The target is a PaaI family thioesterase from Alphaproteobacteria. Its binding site spans helices, strands and loops, including a stretch near the N-terminus.

Target sequence: MNNSSQSAPPKIDVGKFLPIAIRENLGGAALSVDGDVAMLRYMPGEHLLNPVGIVFGGHIAGMIDDAAALITWFAGGKRPFATAQLSVNFLRAVKPGEALIAAAQLVGAGNRQAFVEVKLTREADGKPVATGSLVQTFTGDIRGDRTGEA

Starting sequence of the 75-residue minibinder: GMTKEERKEAAKEAAYEAMEELFDKYGDKLSDQSLVNYGSYLMLFAADDYGVPYTLELDEEDTEKFREIIAKKRQ

Folding the sequences together gives this model.
Amino acid sequence: MNNSSQSAPPKIDVGKFLPIAIRENLGGAALSVDGDVAMLRYMPGEHLLNPVGIVFGGHIAGMIDDAAALITWFAGGKRPFATAQLSVNFLRAVKPGEALIAAAQLVGAGNRQAFVEVKLTREADGKPVATGSLVQTFTGDIRGDRTGEA
Amino acid sequence: GMTKEERKEAAKEAAYEAMEELFDKYGDKLSDQSLVNYGSYLMLFAADDYGVPYTLELDEEDTEKFREIIAKKRQ
């Protein structure tokens, strides 16, 4: 086989990273994907606060949904999906500037669904701030081109 | 074939090129820090494409390279 025409590296599909307001809003970065676990870091800004000065629970839930999407994409077969159910336990208040670590674990996946659990902890002391439990449904072309959308 | 180190360098170059494309599409809609954060995802997908493990914390060299690309594009 001639290899002269095959030297170009594969191009990353930038469409997988279509900007969404939630990602800009949440301050998240990917740390790793290893097996069935994804690790992410979130640095919430002051724009996420509720009136009493802690991070609004809806944004915490958004981080959990976002983290789950990453592991489901990579460990779930790189198939399009949508979140069907999200349950969150809020354990500790989060102040702005407190970095959070999400550990998202794909607990199981079949042909039609994935099951994910997420633990969100404060980076500084390792204390849990929230947990999440999700069901995601693998979809067709309608919404299936985007990973990471919450 | 390529060694693991060669694949890693190729993945980095692919991620840097993808940052330029991301900027071209969304640079006037995203903060510099948001673009750098998206750089972590670009590295993850590039590493996966080249079959190398990837753990982010972006080292200072990668972070600085993304910042250089962004700064040059905003000129």
């Amino acid at each position: 086989m001639n290899n002269s025409s095959q030297s170009a590296p594969p191009k990353i599909d930038v469409g997988k990273f279509l900007p969404i307001a939630i990602r800009e809003n949440l301050g998240g970065a990917a740390l790793s994907v290893d097996g069935d676990v994804a690790m992410l870091r979130y640095m919430p800004g002051e724009h996420l606060l509720n009136p009493v000065g802690i991070v609004f629970g809806g944004h915490i839930a958004g981080m959990i949904d976002d983290a789950a999407a990453l592991i489901t994409w990579f460990a779930g077969g790189k198939r399009p999906f949508a979140t069907a159910q999200l349950s969150v336990n809020f354990l500790r208040a989060v102040k702005p500037g407190e970095a959070l670590i999400a550990a998202a674990q794909l607990v199981g996946a079949g042909n039609r669904q994935a099951f994910v659990e997420v633990k969100l902890t404060r980076e500084a002391d390792g204390k849990p701030v929230a947990t999440g439990s999700l069901v995601q449904t693998f979809t067709g072309d309608i919404r299936g081109d985007r990973t990471g959308e919450a | 074939g390529m060694t693991k180190e060669e694949r890693k360098e190729a993945a980095k170059e692919a991620a840097y090129e993808a940052m330029e494309e991301l900027f071209d599409k969304y640079g006037d809609k995203l903060s510099d820090q948001s673009l750098v954060n998206y750089g972590s995802y670009l590295m993850l997908f590039a590493a996966d494409d080249y079959g190398v493990p990837y753990t982010l914390e972006l080292d200072e060299e990668d972070t600085e390279k993304f910042r250089e690309i962004i700064a040059k594009k905003r000129q």

All structures and binding effects here are computed, and none has been measured. Each round makes replacements in the running best and is compared with it.

Round 1: what do Y26F in helix 1 and Y38F and F45N in helix 2 do together?

Prediction: They weaken binding sharply, leaving no reliable pose. The binder's Tyr26 and Tyr38, against target Leu18 and Arg23, lose only their hydroxyls. Phe45 gives up a ring nestled against target Phe17, Trp73 and Phe74. Polar asparagine seems a poor match for that aromatic patch, though the replacements are not tested separately.

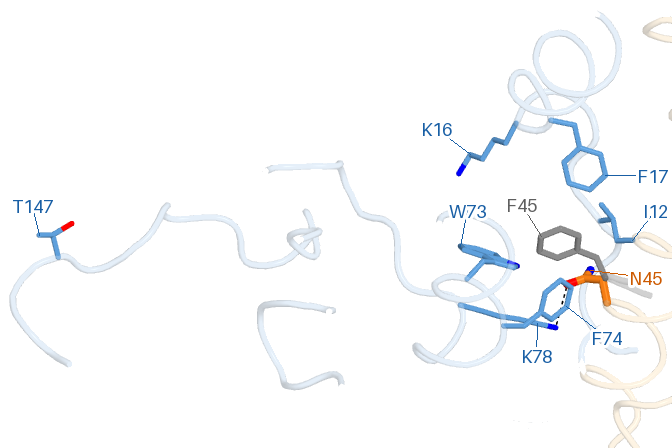
F45N near target Phe17, Trp73 and Phe74, with the old side chain gray, the new one orange and target residues blue. These views use one predicted model apiece and draw its polar contacts as dashes; only those that persist from model to model count as bonds in the text.

Round 2: how does the binder take K29E in a loop, Y41I in helix 2 and L56E in helix 3?

Prediction: Binding becomes much weaker, with no dependable placement. The binder's Lys29 has no lasting contact, and Leu56 only grazes target Leu31 and Ser32. Tyr41, which lies against target Arg23, Ala29, Ala30, Leu40 and Leu70, has the most to lose.

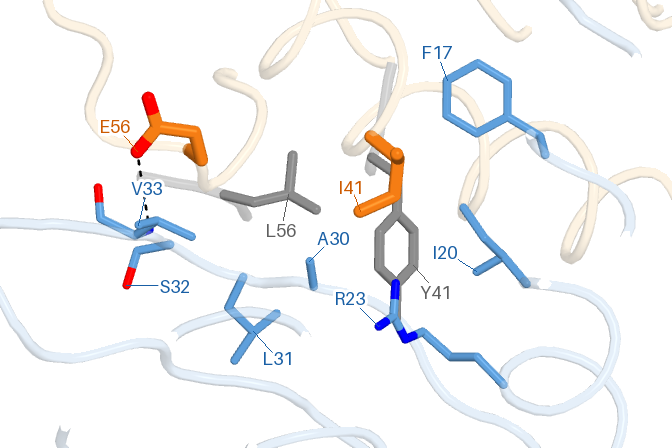
Y41I and L56E with target Arg23, Ala30, Leu31 and Ser32.

Round 3: what happens with Y41M alone?

Prediction: Binding weakens greatly, and the pose becomes uncertain. Methionine is hydrophobic and flexible, but probably cannot fill the space between target Arg23, Ala30 and Leu70 as a broad, rigid ring does.

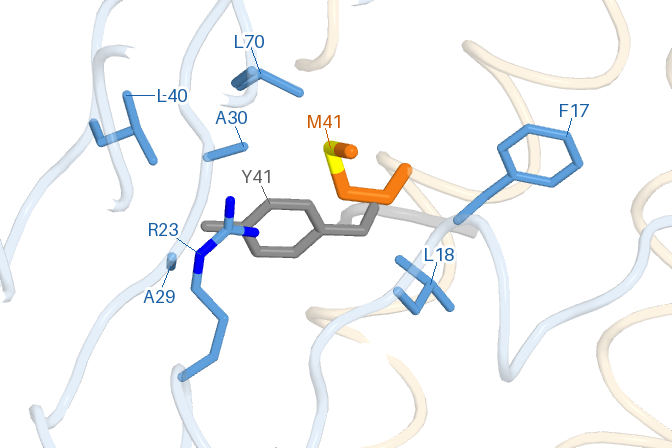
Y41M among target Arg23, Ala30, Leu40 and Leu70.

Round 4: what about A46S, in helix 2?

Prediction: A steep loss of binding follows, with no convincing pose. The binder's Ala46 rests on target Ile12. Serine may put a hydroxyl where it lacks a partner, and it favors helices less than alanine.

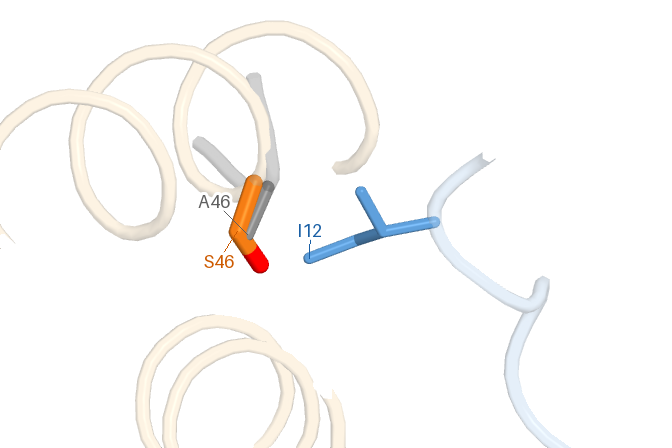
A46S beside target Ile12, overlaid on the earlier pose.

Round 5: how does Y41I fare by itself?

Prediction: It weakens binding severely, and no clear pose emerges. This replacement is thus enough to produce a loss like that of round 2. Short, branched isoleucine presumably cannot span the target surface from Arg23 to Leu70.

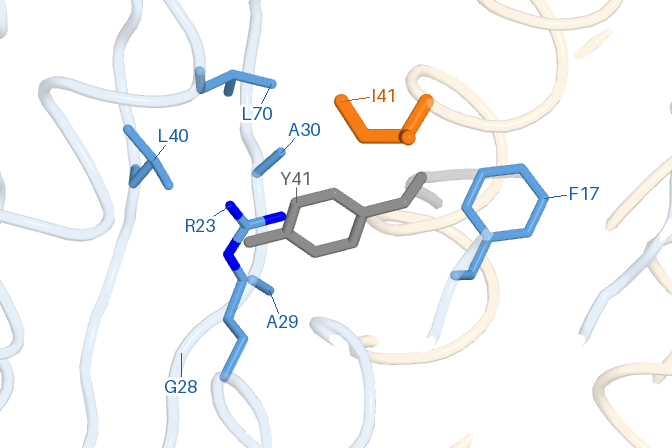
Y41I with target Arg23, Ala29, Leu40 and Leu70.

Round 6: what comes of L22V in helix 1, S31T in a loop and L42I in helix 2?

Prediction: Binding weakens, and the placement is unreliable. The binder's Leu22 leans on target Val14, while Ser31 and Leu42 just brush Glu24 and Ile12. All three new side chains branch next to the backbone, which may disturb the helices or their packing.

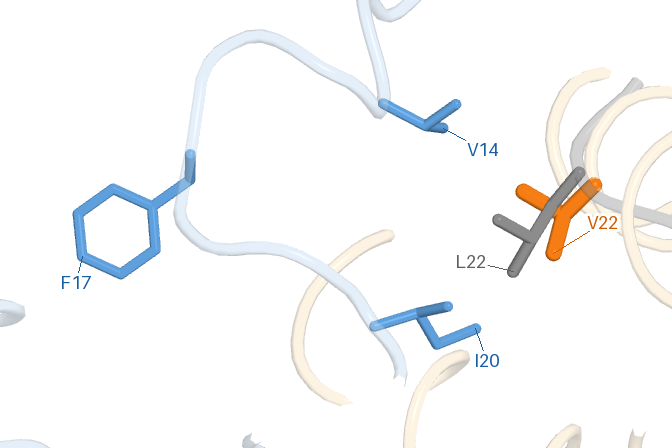
L22V near target Val14, Phe17 and Ile20.

Round 7: what does L56P do in helix 3?

Prediction: It strengthens binding and joins the running best. Proline only grazes target Leu31, much as leucine did, but the pose shifts. Binder Lys25 and Leu30 reach target Gly15 and Ile22, and Tyr38 hydrogen-bonds to the backbone of target Val14. Binder Ser34 loses its hydrogen bond to Glu24, and Tyr41 leaves Arg23. Proline can suit a helix's first turn, so the benefit may come from backbone shape.

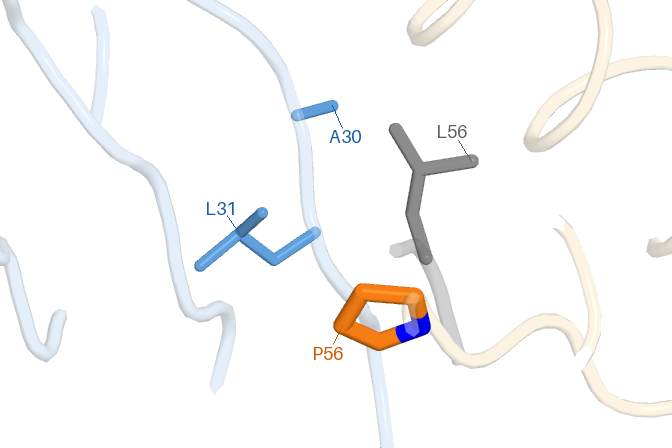
L56P beside target Ala30 and Leu31.

Round 8: how is binding affected by A18T, in helix 1?

Prediction: It drops heavily, and no trustworthy pose remains. The binder's Ala18 sits against target Ile12. Threonine's hydroxyl may be unwelcome at this hydrophobic contact.

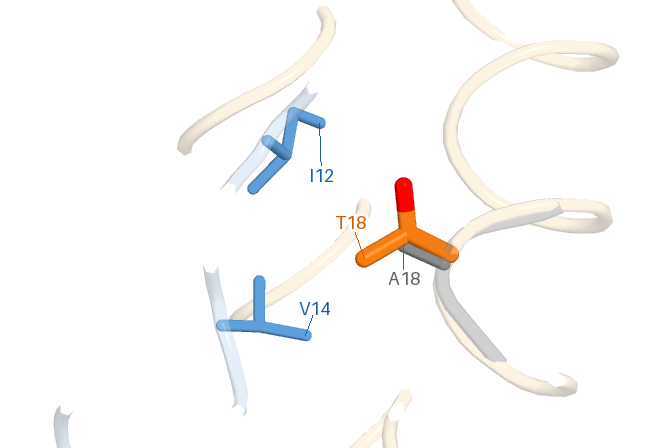
A18T with target Ile12 and Val14, overlaid on the earlier pose.

Round 9: what follows from the loop replacement L30I, with Y38R and L42A in helix 2?

Prediction: The combination weakens binding greatly and leaves the pose unresolved. The binder's Tyr38 has been hydrogen-bonding to the backbone of target Val14 and Phe17 and lying against Leu18, Pro19 and Ile22. Leu30 also meets Ile22, and Leu42 skims Ile12 and Val14. Adding charge while trimming hydrophobic bulk may unsettle this region.

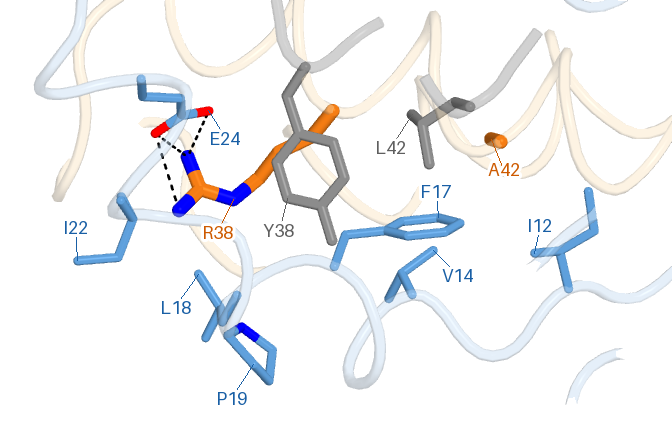
Y38R and L42A near target Ile12, Val14, Phe17 and Ile22.

Round 10: what is the effect of D59N, in helix 3?

Prediction: Binding becomes much stronger, and the running best takes on Asn59. Aspartate makes no stable contact, whereas asparagine hydrogen-bonds to the backbone of target Ala30 and rests against Leu31. Its neutral amide can donate a hydrogen bond, which a carboxylate cannot, and that likely suits the strand. Elsewhere, binder Glu21 and Lys25 gain target Val14 and Asp49 gains Pro9, while Tyr41 and Leu44 lose Ile22 and Ser32.

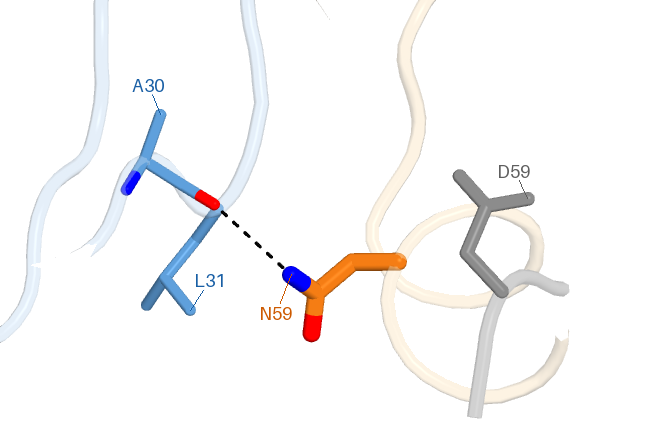
D59N beside target Ala30 and Leu31.

Round 11: what does Q33E, in helix 2, bring?

Prediction: Binding is essentially unchanged, so Gln33 stays. Glutamine has no consistent partner and glutamate only brushes target Met43, suggesting a peripheral position that tolerates the charge.

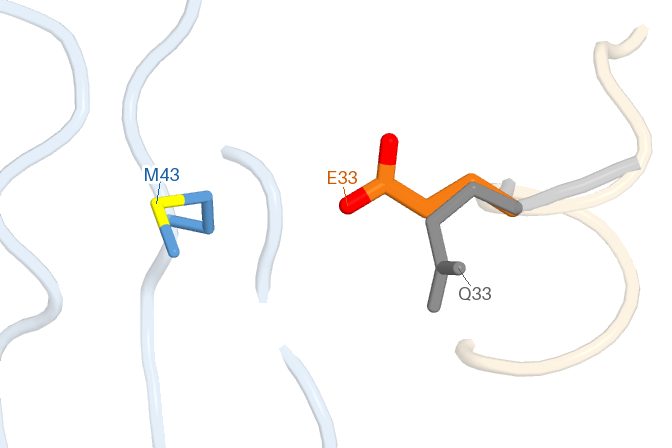
Q33E near target Met43.

Round 12: what happens with S34N and Y41H in helix 2, plus Y54L in the following loop?

Prediction: Binding is far weaker, without a credible pose. The binder's Ser34 is only lightly engaged, but Tyr41 now adds a hydrogen bond with target Asp66 to its packing. Tyr54 lies along target Ala30, Leu31 and Ser32, hydrogen-bonds to the Ala30 backbone and pairs backbones with Val33. Losing either tyrosine could be costly.

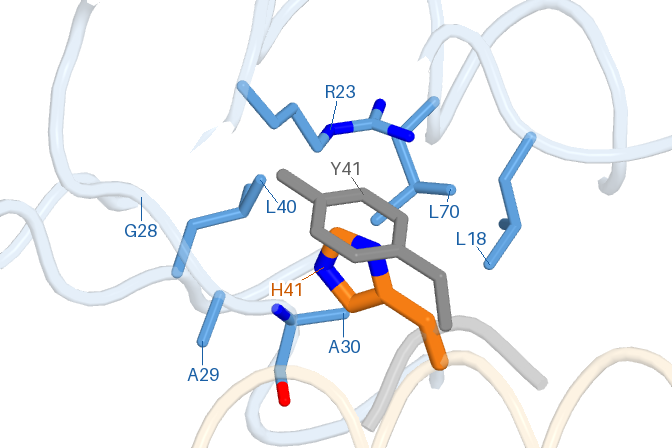
Y41H among target Arg23, Ala30, Leu40 and Leu70.

Round 13: how do A18W in helix 1 and Y41T and L44K in helix 2 play out?

Prediction: They weaken binding drastically, and the binder finds no settled position. Its Ala18, just touching target Val14, becomes very bulky, and Tyr41 loses its ring. Lysine brings charge to where Leu44 meets hydrophobic target Val33, Leu70 and Phe74. Any of these could contribute.

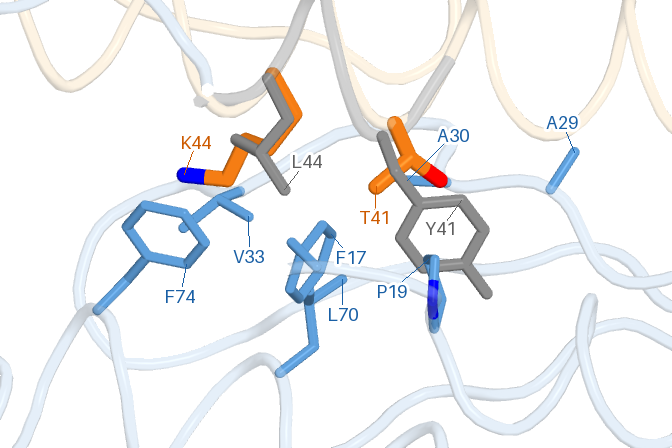
Y41T and L44K with target Ala30, Val33, Leu70 and Phe74, overlaid on the earlier pose.

Round 14: what results from Y38Q in helix 2, P53K in the next loop and D62S in helix 3?

Prediction: The trio strengthens binding, and all three carry forward. Unlike proline, binder Lys53 reaches target Asp34 and forms a salt bridge. Gln38 gives up tyrosine's backbone hydrogen bonds and only skims target Phe17, Ile20, Arg23 and Glu24. Position 62 stays clear of the target. Binder Ser34 regains its hydrogen bond to Glu24, and Tyr41 returns to Arg23 while losing Pro19 and Asp66. The salt bridge is a plausible contributor, but its share is unknown.

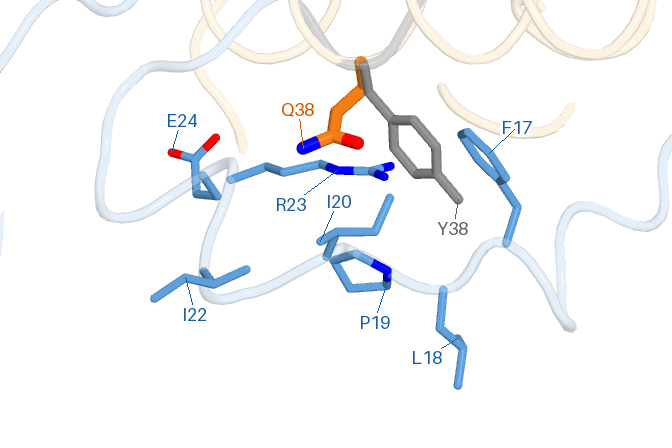
Y38Q near target Phe17, Ile20, Arg23 and Glu24.

Round 15: what does L44R do in helix 2?

Prediction: Binding weakens. Arginine keeps leucine's contacts with target Val33 and Phe74 but loses Leu70. Binder Tyr41 gains a hydrogen bond to target Asp66, and Asp49 a salt bridge to Lys78, yet these apparently cannot offset a poorer fit in the hydrophobic patch.

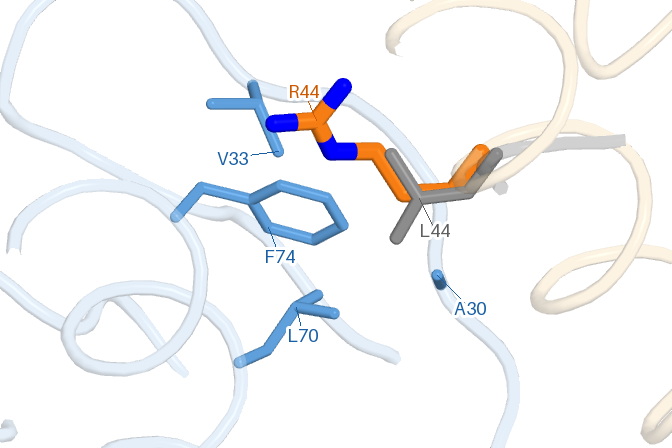
L44R among target Val33, Leu70 and Phe74.

Round 16: how does the design respond to K25H in helix 1, N37F in helix 2 and the loop replacement Y54W?

Prediction: It binds much more weakly. Binder His25 loses lysine's faint contact with target Gly15, while Phe37 adds Gly27 and Met43 to its partners. Trp54 still covers target Ala30, Leu31 and Ser32, but the hydrogen bonds to Ala30 and Val33 vanish. Binder Lys53, Pro56 and Asn59 also lose packing, which suggests that this segment is pried off the strand.

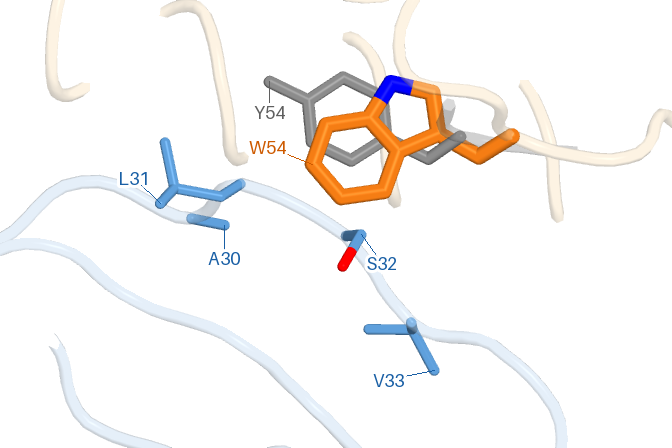
Y54W along target Ala30, Leu31, Ser32 and Val33.

Round 17: what about A18I in helix 1, with Q38H and Y50W in helix 2?

Prediction: Binding stays about level, and the running best is retained. Binder Ile18 adds target Val14 to its Ile12 contact, His38 meets Pro19 and hydrogen-bonds to Glu24, and Trp50 reaches Ala8 as well as Pro9. These extra contacts do not explain the flat result. Still, isoleucine's acceptance here hints that threonine's trouble at position 18 is polarity more than size.

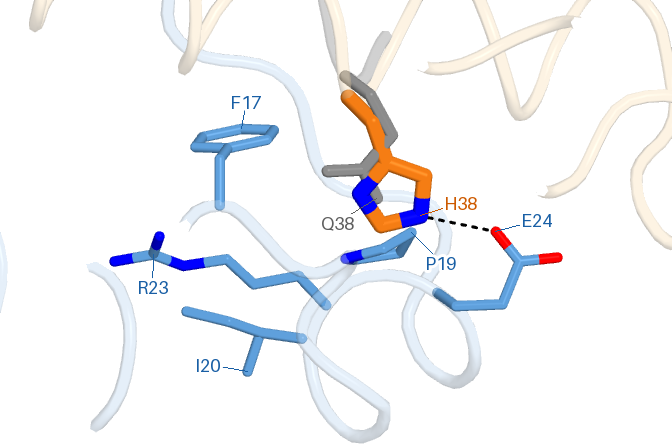
Q38H near target Pro19, Arg23 and Glu24.

Round 18: what is the effect of L44I, in helix 2?

Prediction: Weaker binding results. Isoleucine touches the same target Val33, Leu70 and Phe74, but binder Ser34 loses its hydrogen bond to Glu24 and Tyr41 loses Gly28. The different branching may nudge the helix out of place.

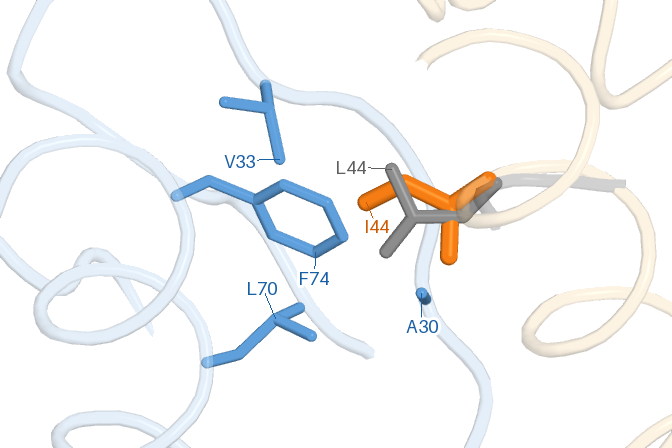
L44I with target Val33, Leu70 and Phe74.

The best design overall comes from round 14 and carries Y38Q, P53K, L56P, D59N and D62S. It is predicted to bind far more strongly than the start, with a confidently modelled interface.

Final sequence: GMTKEERKEAAKEAAYEAMEELFDKYGDKLSDQSLVNQGSYLMLFAADDYGVKYTPELNEESTEKFREIIAKKRQ

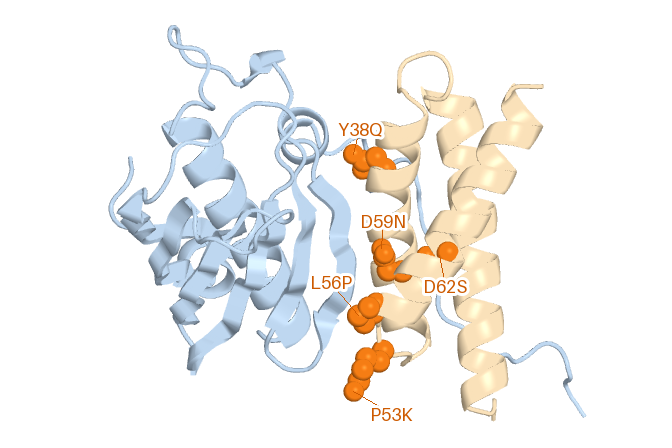
The final complex, with the target pale blue, the binder pale orange and side chains that differ from the start as orange spheres.

For this target, the predictions favor a hydrophobic face on binder helix 2: tyrosine at 41 between target Arg23 and Leu70, leucine at 44 against Val33, Leu70 and Phe74, and probably an aromatic ring at 45. Along the target strand, they favor Tyr54 and the neutral amide of Asn59, both hydrogen-bonding to the Ala30 backbone, with proline at 56. Salt bridges from binder Glu17 and Glu21 to Lys11, Asp48 to Lys78 and Lys53 to Asp34 flank this core, though none is tested alone.

The predictions argue against hydroxyls in place of binder Ala18 or Ala46, nonaromatic substitutes for Tyr41, and charge or altered branching at 44. Position 33 appears more forgiving, and extra contacts are worth little if the hydrophobic core or the hydrogen bonds to the strand suffer.